# Interface edits in a minibinder against a Sphingobacterium DUF5675 protein

The target is a DUF5675 domain-containing protein from Sphingobacterium. Its binding site spans helices, strands and loops and is rich in charged side chains.

Target sequence: MLLKIMRVEQGNNSTLSEIYLNNQFICYGLEDIPREKKIPGSTCIPIGTYRLGFNRDGGMNGNYYDRFPKLHRGMIEIQGVPNFSHVYIHIGNTHRQTAGCLLVGTRYVFEHGDYRIEQSVTAYKRLYALLTELMVVREVFVQVMVTE

Starting minibinder, 94 residues: MEEILRRIEEVQKKLEKAAAGNEEYRKYAEELFEIKDAVLEAIKNGSPEAREYAERFLELVNTTPVEDDEVIPLADDLGDLLMYAVGEDEERRQ

Structure prediction before any mutation:
């Protein structure tokens, strides 16, 4: 099973992606911009193929267990990224909220030189449910790539 | 602006209705509506704080533990509409 993060546009501080699961479009994603030298909390992860896993030890879990008591089984983490830790898929709307993670939404807006994502709770709930159904029975890989 | 404000009222009415049957959801909606009023008042007064209030609205939507399938998308939509209103106000004020 393959989650694709297809980076399609870049603003001043933000990267807009289309997110596919097994080649089916699911939602949009928002990340920080790529940098040759990592700036902690402000750099998206490198292009490559990684694994999805659960992280139940990180500090975001408390709020997400409270937010989604029926759904949440741990944060979904993009794992095995060199020099990155705690790279989560999570809720948020702007690059100021990414901290090196992937935010998700059903729509986007270009405003003041950057991308903003919309309906983040709605998109997150859908994507989380789809991914966790797969992750309990098989490995799910995530491919980060750029549109040609 | 007029169309955005009309849609805000429309979504607010739907959210109020969706939340009415649950005291916790009703309190959540009331808190959201207080912030929405602050956003719209800031726009009306030309206050630069309108964006901060709209972002606070979205922060509440993003973090509050309400899991109802009808309430969630309506709260998302209301916050997004407030951001549209702020953006349009900022453009007109340039």

The binder's third helix and the following loop meet target Arg67, Asn93, Arg96 and Glu111, while its fourth helix lies along target Arg107 and the stretch from Arg116 to Lys125. All structures and edit effects are computed predictions, not measurements. Each step edits the binder and is compared with the reference, the best design so far.

## Step 1: Leu58Asn and Pro65Tyr

Leu58, in the third helix, grazes target Asn93, and loop residue Pro65 rests against target Arg67. The variant is dropped, as it is predicted to bind far worse. It has no reliable pose, so neither edit can be singled out.

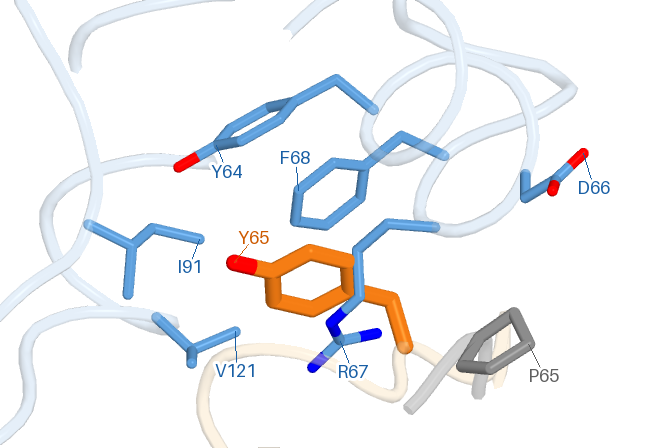
Pro65Tyr overlaid on the reference pose, with the old side chain gray, the new one orange, and target residues including Arg67 and Phe68 blue. Here and below, any dashes link polar atoms that lie close in one sampled model; the text counts only contacts that most of the models share.

## Step 2: Asp76Leu and Tyr84Gln

In the fourth helix, Asp76 hydrogen-bonds to target Thr122, while Tyr84 lies against target Val109 and bonds to Glu118. The variant behaves as a severely compromised binder in the prediction. Its placement is uncertain, but leucine cannot make aspartate's side-chain hydrogen bonds, which may contribute.

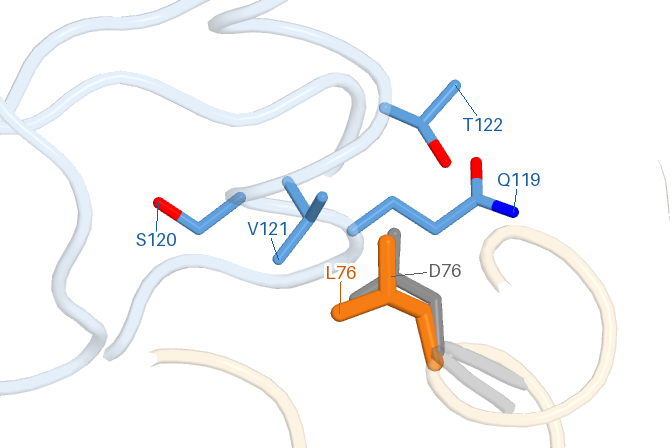
Asp76Leu overlaid on the reference pose beside target Gln119 and Thr122.

## Step 3: Leu58Pro and Glu67Tyr

Leu58 lightly touches target Asn93, and loop residue Glu67 contacts target Phe68 and bonds through its backbone to target Lys125. Relative to the reference, these edits make the predicted interaction much weaker. No dependable pose emerges. Proline may disrupt the third helix, although the loop edit could also be responsible.

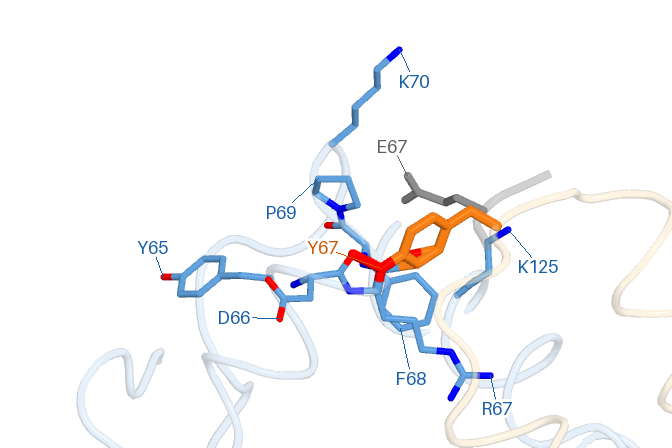
Glu67Tyr with target Phe68, Pro69 and Lys125.

## Step 4: Asp80Glu and Tyr84Phe

Asp80, in the fourth helix, forms a salt bridge with target Arg107 and bonds to the target's Gln119 backbone; Tyr84 bonds to target Glu118. The variant is discarded, with far worse modelled binding. Its contacts are unresolved, but the longer acid may fit poorly, and phenylalanine lacks tyrosine's hydrogen-bonding hydroxyl.

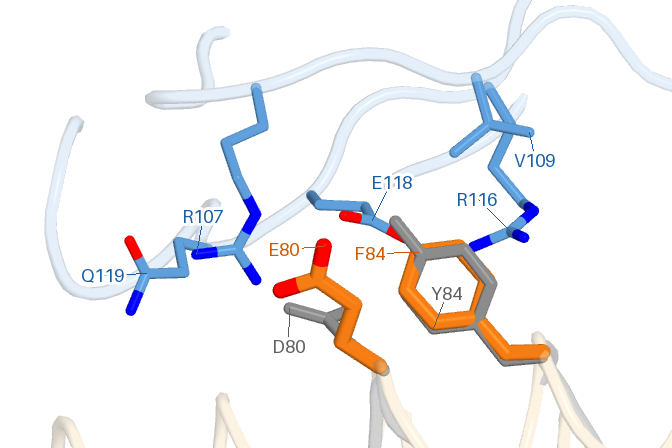
Asp80Glu and Tyr84Phe overlaid on the reference pose near target Arg107 and Glu118.

## Step 5: Arg51Leu and Glu67Lys

Arg51, in the third helix, pairs with target Glu111, and Glu67 lies against target Phe68. The computed result is a badly compromised binder. No pose is well defined. Leucine cannot keep the salt bridge, and lysine may be repelled by the target's nearby basic residues.

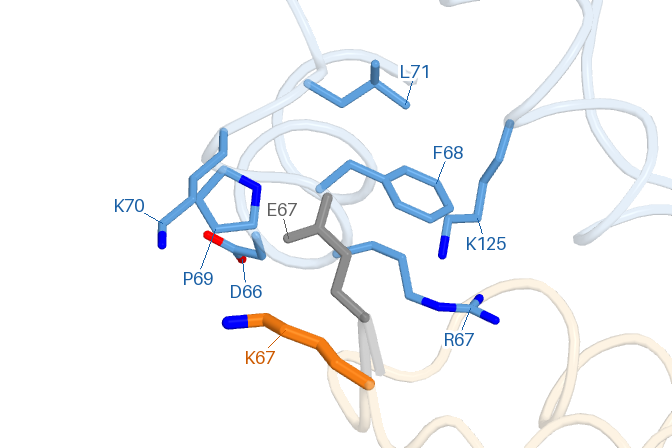
Glu67Lys with target Arg67, Phe68, Lys70 and Lys125.

## Step 6: Asp76His and Asp77Tyr

Asp76 bonds to target Thr122, while its helical neighbour Asp77 pairs with target Arg107 and bonds to target Gln119. Together the edits greatly weaken the predicted interaction. The variant lacks a credible placement, possibly because bulky rings replace two small acids at a polar surface.

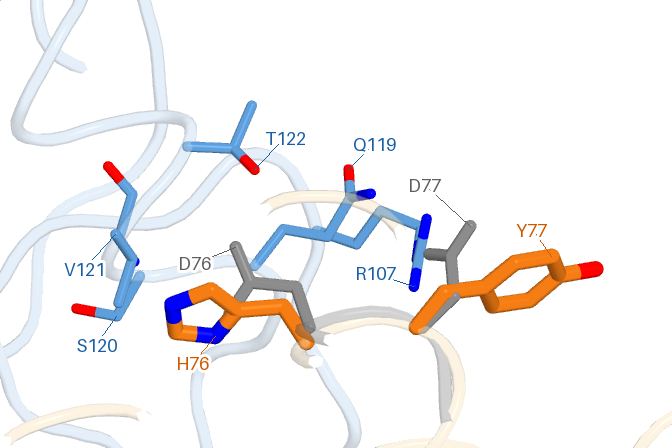
Asp76His and Asp77Tyr overlaid on the reference pose near target Arg107, Gln119 and Thr122.

## Step 7: Asp69Val and Ile72Val

Loop residue Asp69 forms a salt bridge with target Lys125, and Ile72, in the fourth helix, sits against target Val121 and Lys125. This variant is dropped, being expected to bind far worse. Its pose is uncertain; losing the charge partner of target Lys125 is one plausible cause.

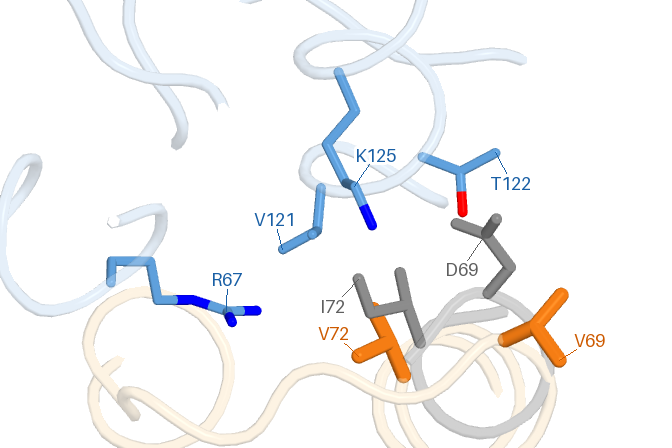
Asp69Val and Ile72Val with target Val121 and Lys125.

## Step 8: Glu55Arg and Pro73Arg

Glu55, in the third helix, pairs with target Arg96, and Pro73, in the fourth, skims target Gln119 and Thr122. The variant is modelled as a heavily compromised binder. No reliable contacts emerge, but reversing the charge at position 55 probably turns attraction into repulsion.

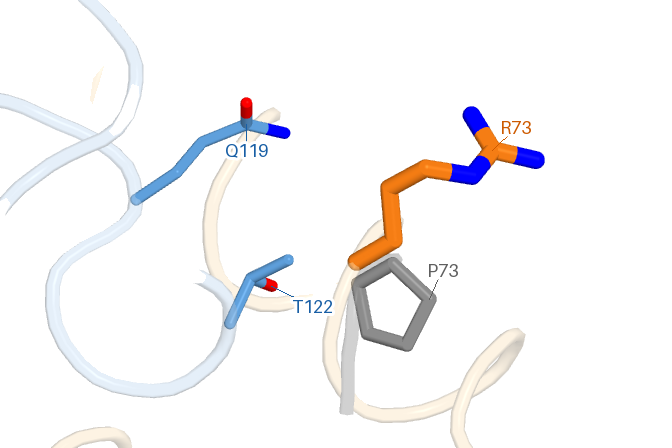
Pro73Arg with target Gln119 and Thr122.

## Step 9: Glu67Leu and Met83Leu

Glu67 contacts target Phe68, and Met83, in the fourth helix, leans on target Arg116. Relative to the reference, the pair makes the predicted interaction weaker. Without a trustworthy pose, the contacts offer no explanation.

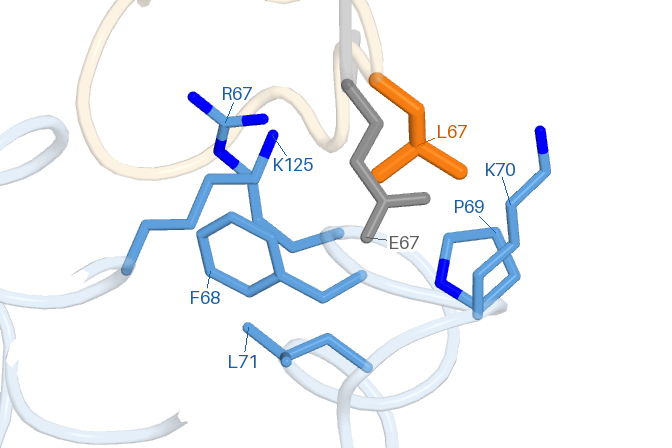
Glu67Leu overlaid on the reference pose near target Phe68 and Lys70.

## Step 10: Thr64Tyr and Ile72Glu

Loop residue Thr64 bonds through its backbone to target Arg67, and Ile72 makes nonpolar contact with target Val121 and Lys125. The variant is a keeper, predicted to bind far better, and becomes the reference.

Glu72 forms salt bridges with both target Arg67 and Lys125, while Tyr64 retains the backbone bond. An acid between two basic groups is the likeliest source of the gain, although the edits are not tested separately. Elsewhere, binder Pro65 leaves target Arg67, Asp69 loses its bridge to target Lys125, and Asp76 loses its bond to the target's Thr122 backbone. Binder Arg51 also comes near the like charge of target Arg116.

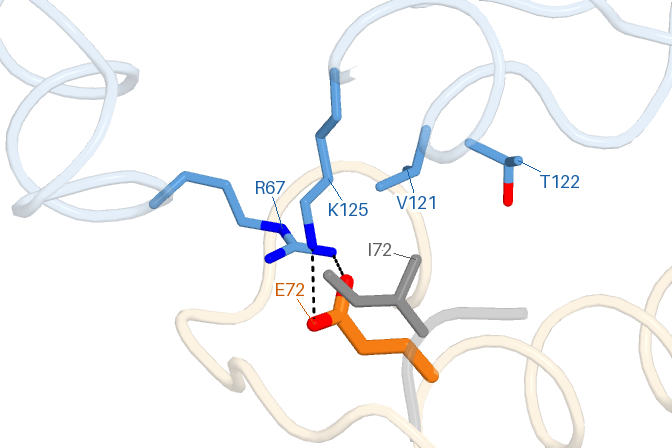
Ile72Glu with target Arg67, Val121 and Lys125.

## Step 11: Glu59Asp and Glu90Val

Glu59, in the third helix, grazes target Gln97, and Glu90, in the fourth, touches and hydrogen-bonds to target His112. The variant behaves as a compromised binder in the prediction. Asp59 makes no consistent contact, and Val90 touches target His112 without bonding to it. That missing hydrogen bond may explain the decline.

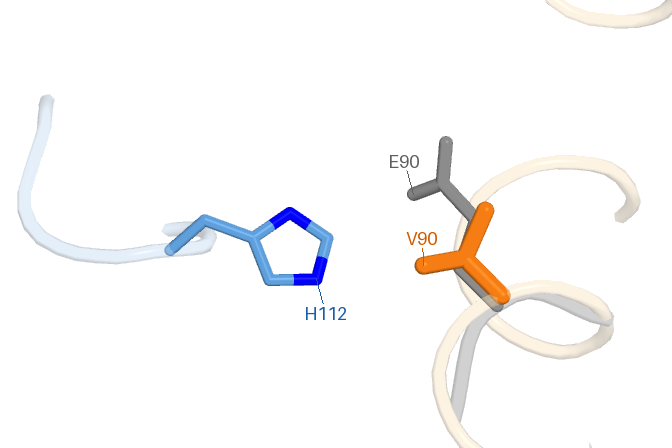
Glu90Val with target His112.

## Step 12: Leu58Lys and Glu72Tyr

Leu58 brushes target Asn93, and Glu72 bridges target Arg67 and Lys125. These edits make the modelled interaction much weaker than that of the reference. The pose is unresolved, but neutral tyrosine cannot sustain either salt bridge, which probably contributes.

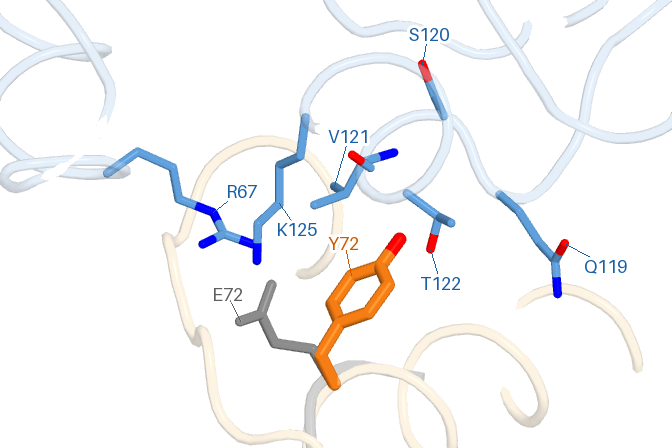
Glu72Tyr overlaid on the reference pose near target Arg67 and Lys125.

## Step 13: Val66Ser and Glu72Thr

Loop residue Val66 bonds through its backbone to target Arg67, one of the salt-bridge partners of Glu72. The variant is set aside, with far worse predicted binding. It has no dependable pose. Removing the charge at position 72 is again a plausible cause, though serine could also alter the loop.

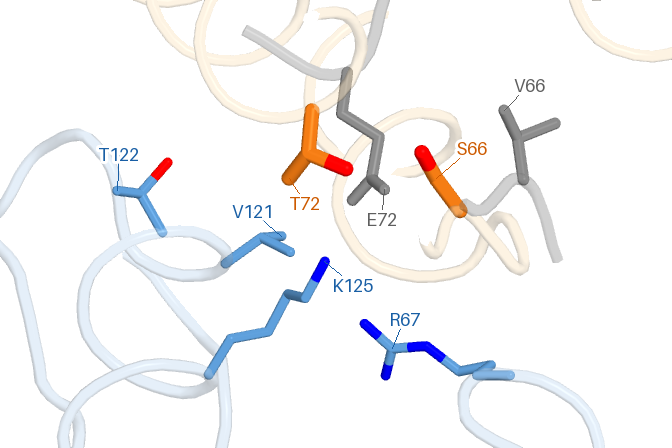
Val66Ser and Glu72Thr with target Arg67 and Lys125.

## Step 14: Arg51Lys and Glu67Asp

Arg51 pairs with target Glu111 near target Arg116, and Glu67 now only skims the target from Arg67 to Lys70. The prediction is a severely compromised binder.

Lys51 loses the salt bridge and sits near the like charge of target Arg96. Asp67 grazes target Lys125, and Glu72 gains contact with target Val121. Both edits preserve charge, so side-chain reach and shape probably matter, particularly at position 51.

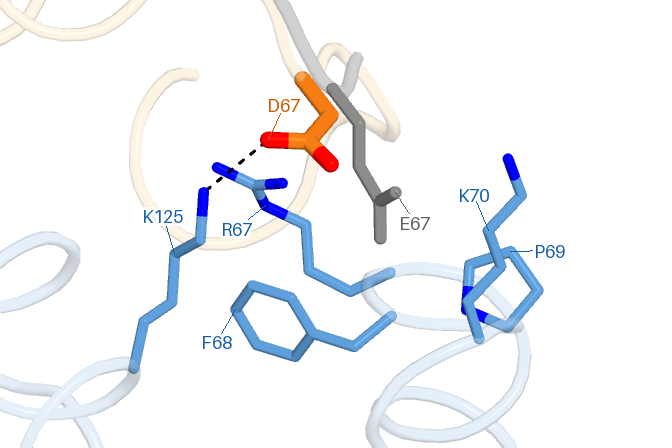
Glu67Asp with target Phe68, Lys70 and Lys125.

## Step 15: Asp76Glu and Tyr84Arg

In the reference, Asp76 only brushes target Gln119, Ser120 and Val121, while Tyr84 touches and bonds to target Glu118. The edits make the predicted interaction stronger, and both are carried forward.

Glu76 rests against target Gln119 and Val121 and hydrogen-bonds to the target backbone at Ser120, Val121 and Thr122, as well as to the Thr122 side chain. Its extra methylene probably lets the carboxylate reach the start of this target helix, where exposed backbone amides suit an acid. Arg84 forms a salt bridge with target Glu118, despite lying near target Arg107. Binder Glu72 also gains contact with target Val121, and Asp80 bonds to the target's Gln119 backbone. Either edit, or both, may supply the gain.

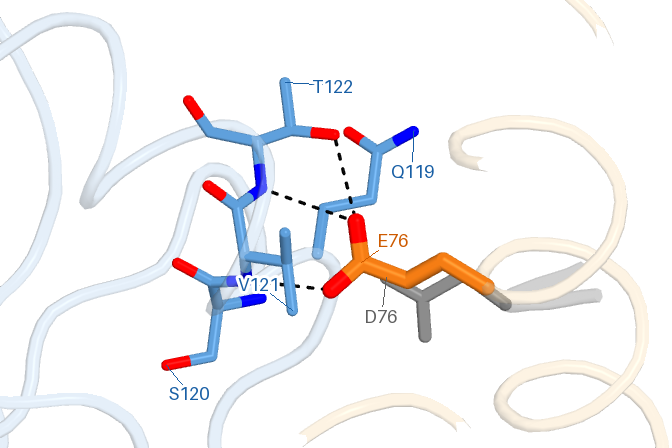
Asp76Glu with target Gln119, Ser120, Val121 and Thr122.

## Step 16: Glu55Gln and Val66Ala

Glu55 pairs with target Arg96, and Val66 now makes only glancing contact with target Arg67. The variant is dropped, as its computed binding is far worse. No pose is reliable, but glutamine keeps roughly glutamate's shape without its charge, suggesting that the salt bridge matters.

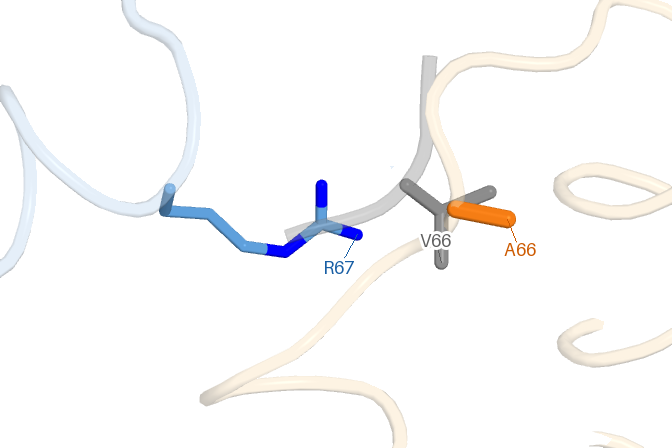
Val66Ala overlaid on the reference pose beside target Arg67.

## Step 17: Glu76Asn and Glu90Ser

Glu76 bonds to target Ser120 through Thr122, and Glu90 bonds to target His112. The variant is modelled as a greatly compromised binder. Its placement is uncertain; both replacements are shorter and neutral, and may fail to reach these partners.

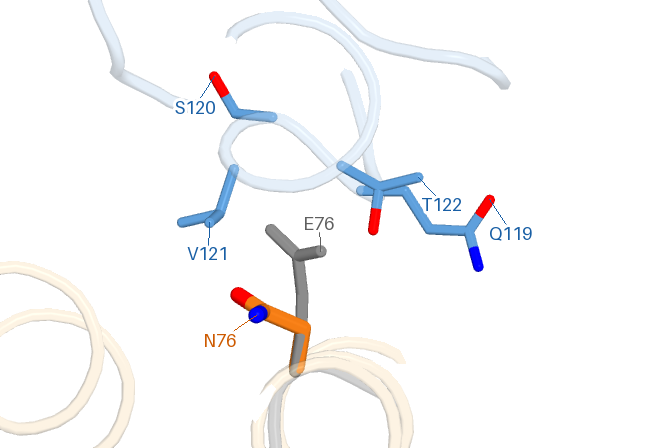
Glu76Asn overlaid on the reference pose near target Ser120, Val121 and Thr122.

## The final design and what the target favors

The best design is that of step 15, carrying Thr64Tyr, Ile72Glu, Asp76Glu and Tyr84Arg. It is predicted to bind far better than the starting design, with a confidently modelled interface.

Final sequence: MEEILRRIEEVQKKLEKAAAGNEEYRKYAEELFEIKDAVLEAIKNGSPEAREYAERFLELVNTYPVEDDEVEPLAEDLGDLLMRAVGEDEERRQ

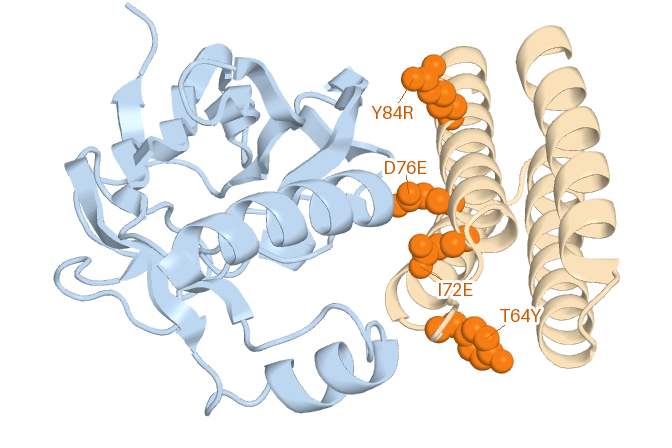
The final complex, with the target pale blue, the binder pale orange, and side chains that differ from the start as orange spheres.

The predictions favor an acidic face on the binder's fourth helix: glutamate at 72 between target Arg67 and Lys125, glutamate at 76 reaching the target backbone from Ser120 to Thr122, and aspartates at 77 and 80 facing target Gln119 and Arg107. Further along, binder Met83 rests on target Arg116, Arg84 pairs with target Glu118, and Glu90 bonds to target His112.

On the third helix, they favor arginine at 51 for target Glu111 and glutamate at 55 for target Arg96. The binder backbone at 61, 62 and 64 holds target Arg67, and binder Asn62 also meets target Ile91 and Asn93.

Because every edit comes paired with another, individual preferences remain inferences. The predictions argue against neutralizing or reversing the charges in these salt bridges, and against replacing binder Leu58 or Glu67 despite their modest contacts. Even conservative swaps call for care, since this site appears to need both a matching charge and a side chain of suitable length.